# A nanobody against an M48 family metallopeptidase

The starting design was a 126-residue nanobody, modeled against a largely helical surface of an M48 family metallopeptidase from Gammaproteobacteria. All structures and binding outcomes here were computed rather than measured.

Target sequence: MLKHHIKPSELARLDVGKTLRHIYKFWLTQFIQNRQAFWQEKVGKSANSITPYTMKTRWGSCSTQAKTIRLSVWLAQFPPDCADYVLVHELCHLIEPNHSARFWAQVARVMPDYQLWHQQLKFGEL

Starting nanobody: QVQLVESGGGLVQAGGSLRLSCAASGRTFGRYLMGWFRQAPGKEREIVGAIFGFTGFVYYADSVRGRVTISRDYAQNTVYLQMNSLKPEDTAVYYCAALGFPFGGIVVTANSYNYWGQGTQVTVSS

Modelled complex:
Amino acid sequence: MLKHHIKPSELARLDVGKTLRHIYKFWLTQFIQNRQAFWQEKVGKSANSITPYTMKTRWGSCSTQAKTIRLSVWLAQFPPDCADYVLVHELCHLIEPNHSARFWAQVARVMPDYQLWHQQLKFGEL
Amino acid sequence: QVQLVESGGGLVQAGGSLRLSCAASGRTFGRYLMGWFRQAPGKEREIVGAIFGFTGFVYYADSVRGRVTISRDYAQNTVYLQMNSLKPEDTAVYYCAALGFPFGGIVVTANSYNYWGQGTQVTVSS
Repeated sequence: MLKHHIKPSELARLDVGKTLRHIYKFWLTQFIQNRQAFWQEKVGKSANSITPYTMKTRWGSCSTQAKTIRLSVWLAQFPPDCADYVLVHELCHLIEPNHSARFWAQVARVMPDYQLWHQQLKFGEL
Repeated sequence: QVQLVESGGGLVQAGGSLRLSCAASGRTFGRYLMGWFRQAPGKEREIVGAIFGFTGFVYYADSVRGRVTISRDYAQNTVYLQMNSLKPEDTAVYYCAALGFPFGGIVVTANSYNYWGQGTQVTVSS
């Protein structure tokens, strides 16, 4: 079990990259547990698994064949709505695999304000 | 590249308050760990505090604990340093700094930060 109750004073004096990765993975695990069912119902598709990952170049990924989703632990740097958006985005790939007009229509149907969170992540892109 | 611009400095009487702002451009600060530092005449640059991710982890140096608050506005891409109960020893140039991804180093150490603002002068009179 990874420790997630570290004091700010302790974190401030440790290797910040390693320490935050553990804290953020724990947070994202809880996020997925709390939000997965809600968004799957809204999208109308379910993934076989949704897991946190230490991804460098993407906020999330979806294997449409395996119906598996990965979410970046670094989403914990942003408002929780950003993690909601990425989860919706990846679930919508189970409907429309490509970033077509139909894909974005699905995202907008489920999350009408998605552009706000997309903008936040676009400027924070890895 | 992120560019940082501090504002809100000035002259204030002891016991007063000031709110400093750090506007980031080029990239959203969500990708960065943000810190506030200060440098008094003849002294080394020292940390005031740092904010970690959205989850609200904030470190404050002992010299300012209880008197300052660091917060973020993701929509405006701005970090704030609210300073209350100001003392003459708080007189310094205050700097906003960003520690970029991939995160490394130690948050209280100035050399860990990749990007710095030009600074804003705070002068507290007796």

Numbering is sequential along each chain, not by an antibody scheme. The nanobody's CDR3 ran beside target residues A12 to V16, joined to them by backbone hydrogen bonds. CDR2 spread from target P8 across Y24 and W27 to the A76–P80 segment, while CDR1 met target Q77 and the C-terminal tail. Each round made one mutation in the current lead, the best design so far.

## CDR3 and CDR2 along the N-terminal helices

Round 1 introduced F103→D, and predicted affinity was about the same. The phenylalanine had rested against target V16, L20, W74 and Q77, whereas aspartate found no lasting partner, and some CDR2 contacts lapsed. Binder F101 moved onto target V16 and L20, which may have compensated. The mutation was not kept.

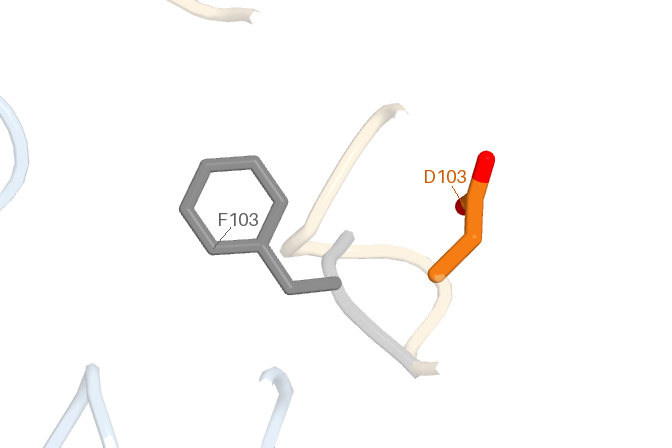
F103→D, with the old binder laid onto the new pose, the old side chain gray and the new orange; target residues, blue in other close-ups, are too distant to appear. Throughout, dashed lines are the polar contacts of just the one model drawn; the description keeps to bonds found in a majority of the models.

Modeling suggested that, upon G105→T in round 2, the binder lost much of its affinity. The glycine had formed a backbone hydrogen bond with target V16, and the variant could not be placed reliably. So close an approach between backbones probably left little room for a branched side chain.

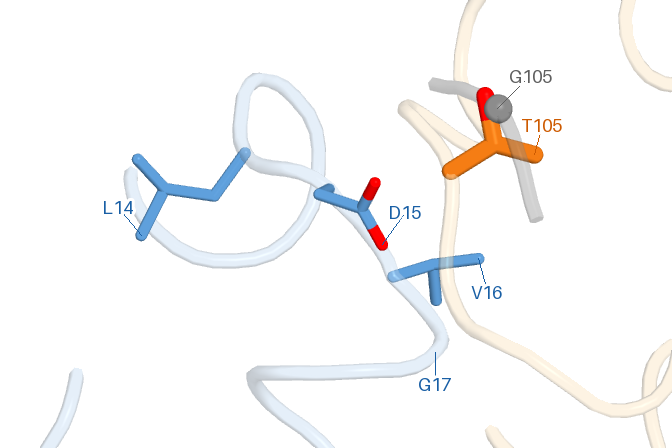
G105→T laid onto the earlier pose, beside target L14 to G17.

Following Y59→E in round 3, predicted binding was sharply reduced. The tyrosine had covered target P8, S9 and A12 and hydrogen-bonded to R13. Glutamate could in principle pair with that arginine, but no dependable complex emerged, suggesting that charge could not replace the ring's broad surface.

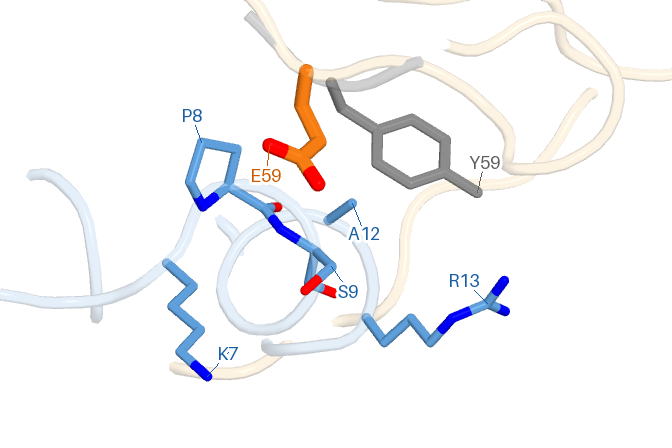
Y59→E laid onto the earlier pose, near target P8, S9, A12 and R13.

Round 4 introduced F57→Y, and predicted affinity improved. The ring stayed on target P8, reached L11 and gained a hydrogen bond to the backbone of H4, plausibly through its new hydroxyl. This apparently outweighed losses elsewhere, including the backbone bond from binder F54 to target A76. The variant became the current lead.

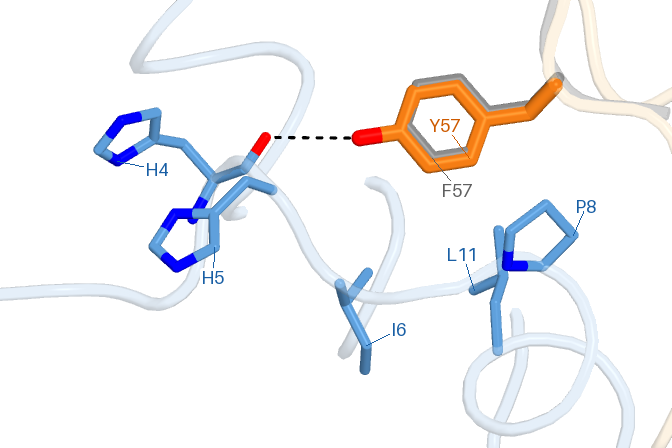
F57→Y with target H4, P8 and L11.

## The loops around target L20, Y24 and Q77

Modeling suggested that, upon G100→R in round 5, the binder gained affinity. Neither residue held a steady contact with the target, so the benefit was probably indirect, perhaps from a less flexible CDR3. Binder F54 recovered its bond to target A76, and binder F52 shifted from target V16 to L20 and I23, although binder L33 lost its packing. The mutation was carried forward.

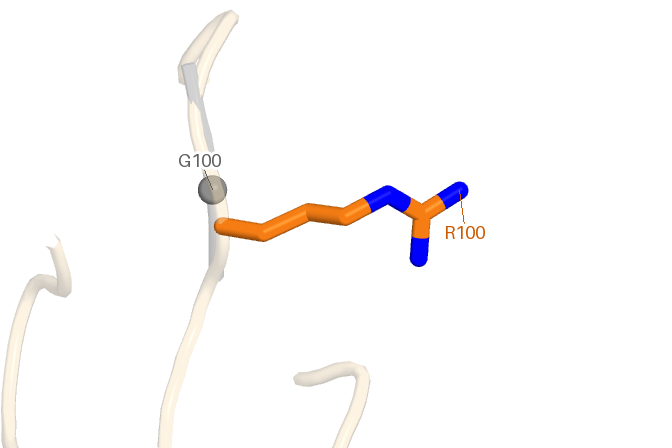
G100→R, with no target residue near enough to draw.

Following T55→I in round 6, computed binding fell steeply. Threonine had lain against target I23, Y24 and W27; isoleucine exchanged I23 for A76. Its neighbor F54 switched its backbone bond from target A76 to Q77, and binder Y32 lost its bond to Q77. The extra bulk seemed to push the loop out of register.

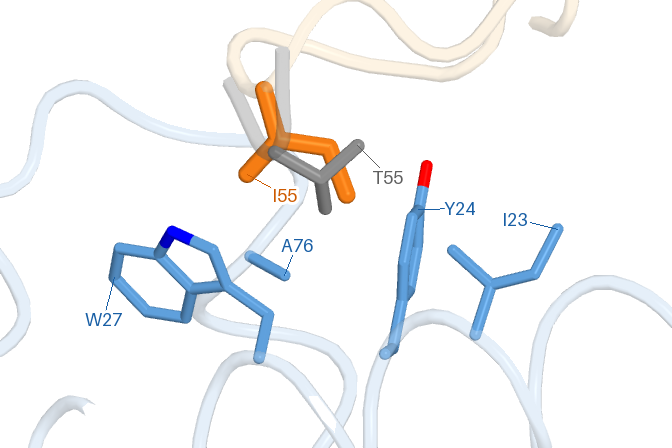
T55→I among target I23, Y24, W27 and A76.

Round 7 brought F103→P, and predicted affinity worsened. Of the ring's contacts with target V16, L20, W74 and Q77, proline kept only L20, and a backbone hydrogen bond to target G17 disappeared. Since aspartate had been tolerated in the starting design, proline's constrained backbone and missing amide hydrogen were likelier causes than loss of the ring alone.

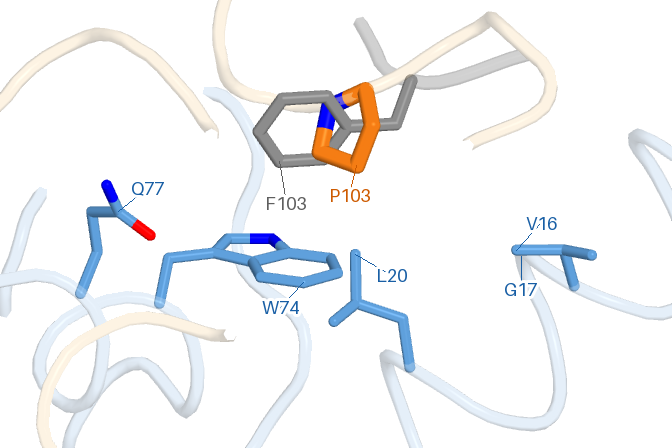
F103→P with target V16, G17, L20, W74 and Q77.

Modeling indicated that, upon Y32→V in round 8, the binder lost a great deal of affinity. Tyrosine's backbone hydrogen bond to target Q77 gave way to one with Y24, and valine settled against L20. Bonds from binder G30 to target Q77 and from binder G53 to target Y24 also broke. The smaller, branched residue may have changed how CDR1 sat.

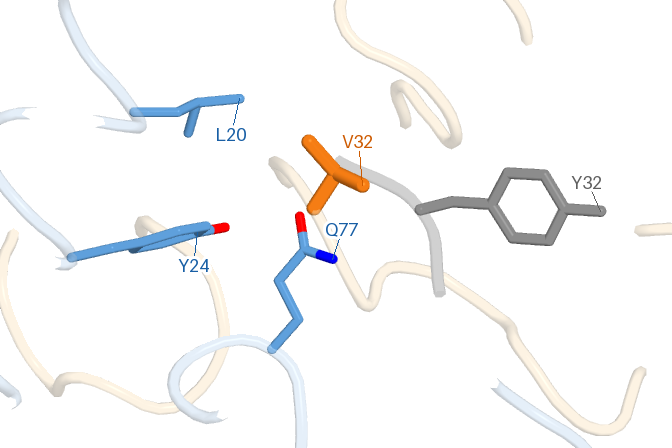
Y32→V with target L20, Y24 and Q77.

## CDR3 against the loop at target V16

Following I106→M in round 9, predicted binding was greatly reduced. Isoleucine had only brushed target A12, R13, L14 and V16, yet with methionine, which grazed G17, the nanobody shifted position. Isoleucine's branched shape may have braced the loop in a way that flexible methionine could not.

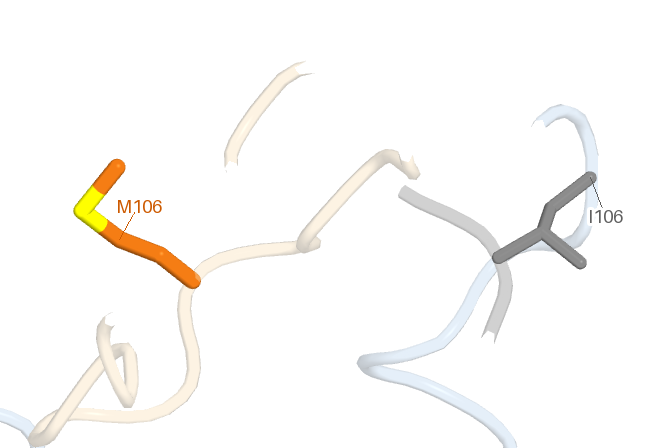
I106→M, with the old binder laid onto the new pose and no target residue in range.

Round 10 tested L99→F, and predicted affinity worsened greatly. Phenylalanine pressed on target V16, which leucine had merely skimmed. However, binder Y32 and G53 lost their hydrogen bonds to target Q77 and Y24, respectively. The larger ring apparently won local contact at the expense of neighboring loops.

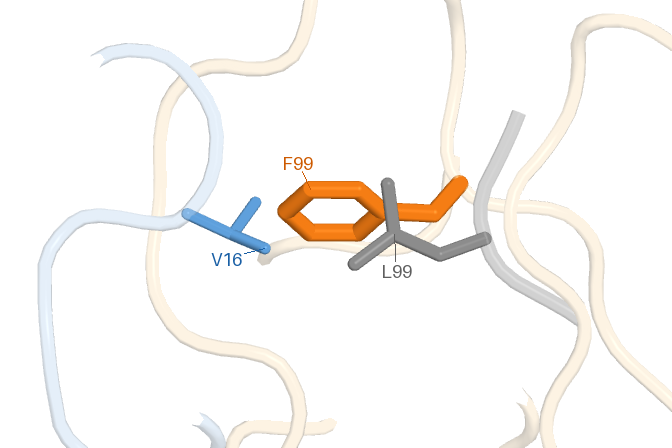
L99→F beside target V16.

Modeling suggested that, upon G105→F in round 11, the binder suffered a large loss of affinity. Where glycine had bonded to the backbone of target V16, the aromatic variant yielded no trustworthy arrangement. As with threonine, crowding was a plausible cause.

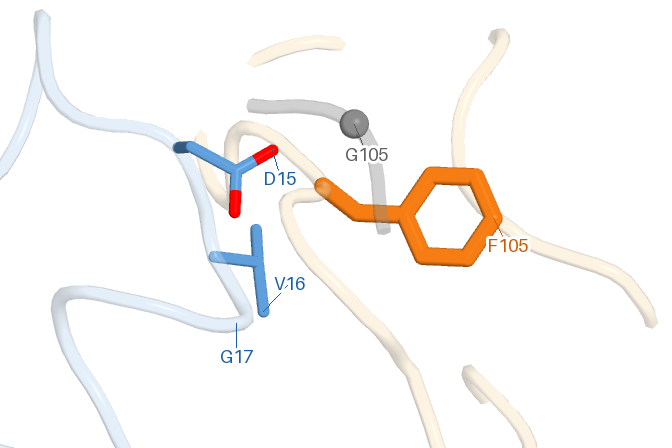
G105→F laid onto the earlier pose, near target D15, V16 and G17.

Following G105→V in round 12, expected binding dropped sharply, again without a reliable placement to preserve the bond to target V16. Polar, aromatic and aliphatic replacements had fared alike, pointing to a need for glycine's small size or backbone freedom.

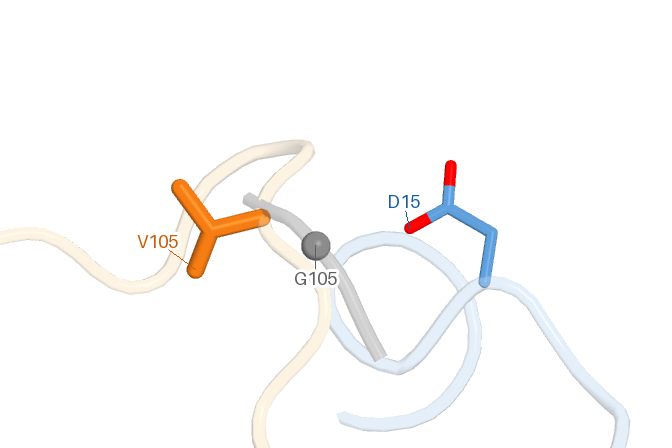
G105→V beside target D15.

## The A76–P80 segment and the flanks of the site

Round 13 introduced F54→D, and predicted affinity was far worse. Phenylalanine had lain across target Q77, F78, P79 and P80 while its backbone bonded to A76. The variant had no convincing fit, probably because a short, charged side chain suited this mostly nonpolar patch poorly.

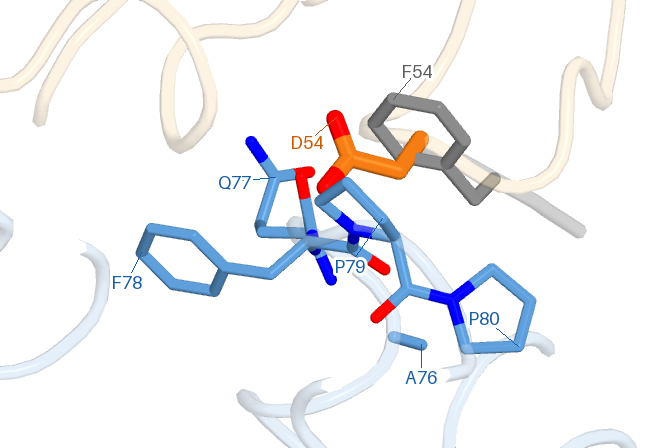
F54→D laid onto the earlier pose, against target A76 to P80.

Modeling suggested that, upon P102→R in round 14, the binder gained affinity. Proline had grazed target K56, and arginine had no stable partner, so direct contact did not explain the gain. Removing proline may have let the loops resettle: binder F29, F52 and F101 picked up target F78, T19 and V16, respectively, while other contacts lapsed, including binder F54 on target P80. This variant became the current lead.

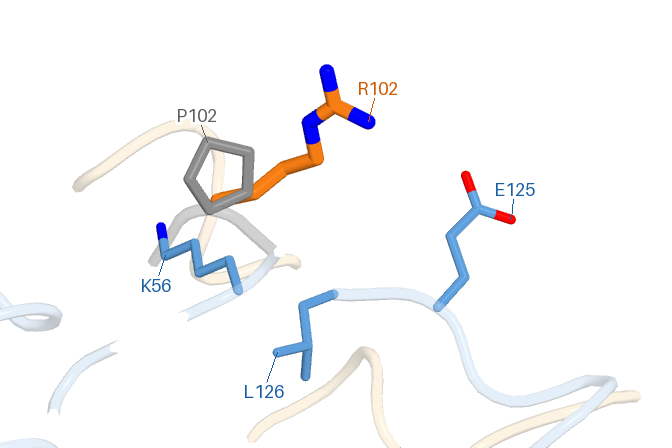
P102→R with target K56, E125 and L126.

Following Y57→G in round 15, computed binding was much reduced. In the current lead the tyrosine had come to rest on target I23, whereas glycine scarcely reached P8. The nanobody shifted and lost the salt bridge from its R31 to target E125, suggesting that the ring had helped orient it.

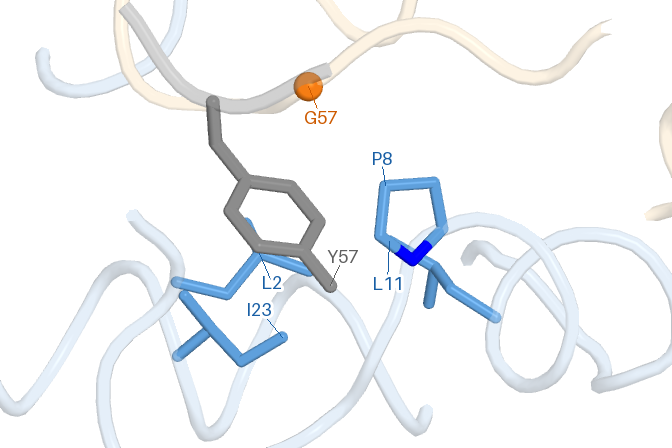
Y57→G with target L2, P8, L11 and I23.

Round 16 tested F29→H, and predicted affinity was roughly maintained. Phenylalanine had leaned on target F78; histidine made only glancing contact with F78 and G124. That packing evidently contributed little, and the current lead stayed unchanged.

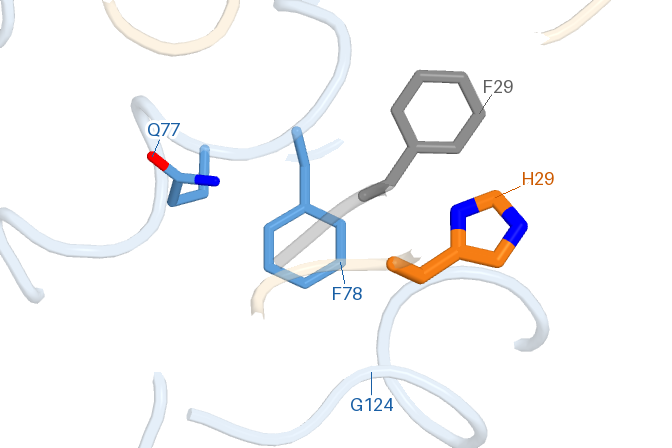
F29→H with target Q77, F78 and G124.

Modeling indicated that, upon I106→W in round 17, the binder lost much of its affinity. Isoleucine had sat against target R13, but tryptophan lay on L20 and W74 in a displaced complex, and binder F52 left target T19 and I23. Like methionine, it seemed unable to hold CDR3 in place. It was not kept.

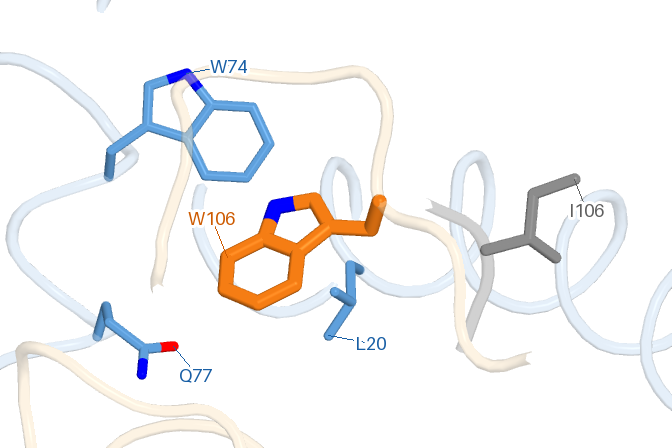
I106→W, with the old binder laid onto the new pose, near target L20, W74 and Q77.

## The interface as a whole

The best design carried F57→Y + G100→R + P102→R. It was predicted to bind far better than the starting nanobody, with a confidently modeled interface.

Final nanobody: QVQLVESGGGLVQAGGSLRLSCAASGRTFGRYLMGWFRQAPGKEREIVGAIFGFTGYVYYADSVRGRVTISRDYAQNTVYLQMNSLKPEDTAVYYCAALRFRFGGIVVTANSYNYWGQGTQVTVSS

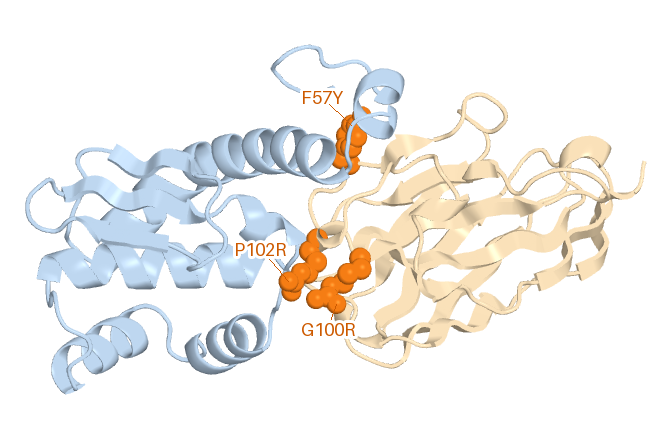
The final complex, with the target pale blue, the binder pale orange and the side chains of F57→Y + G100→R + P102→R as orange spheres.

The predictions favored a binder whose CDR3 backbone paired closely with target A12 and V16, with glycine at 105 and isoleucine at 106 leading into V107 and V108. They also favored aromatic side chains in CDR2: F54 on target Q77–P79, Y59 on target P8–A12, and tyrosine at 57. Binder F52 and F101 covered the hydrophobic surface around target L20, though neither was mutated. Arginine was preferred at binder positions 100 and 102, apparently for indirect reasons, while 29 tolerated histidine and 103, in the starting design, tolerated aspartate.

The changes to avoid in the binder, by these predictions, were the side chains tried at 105, acidic residues at 54 or 59, added bulk at 55 or 99, methionine or tryptophan at 106, proline at 103, and loss of the ring at 32 or 57.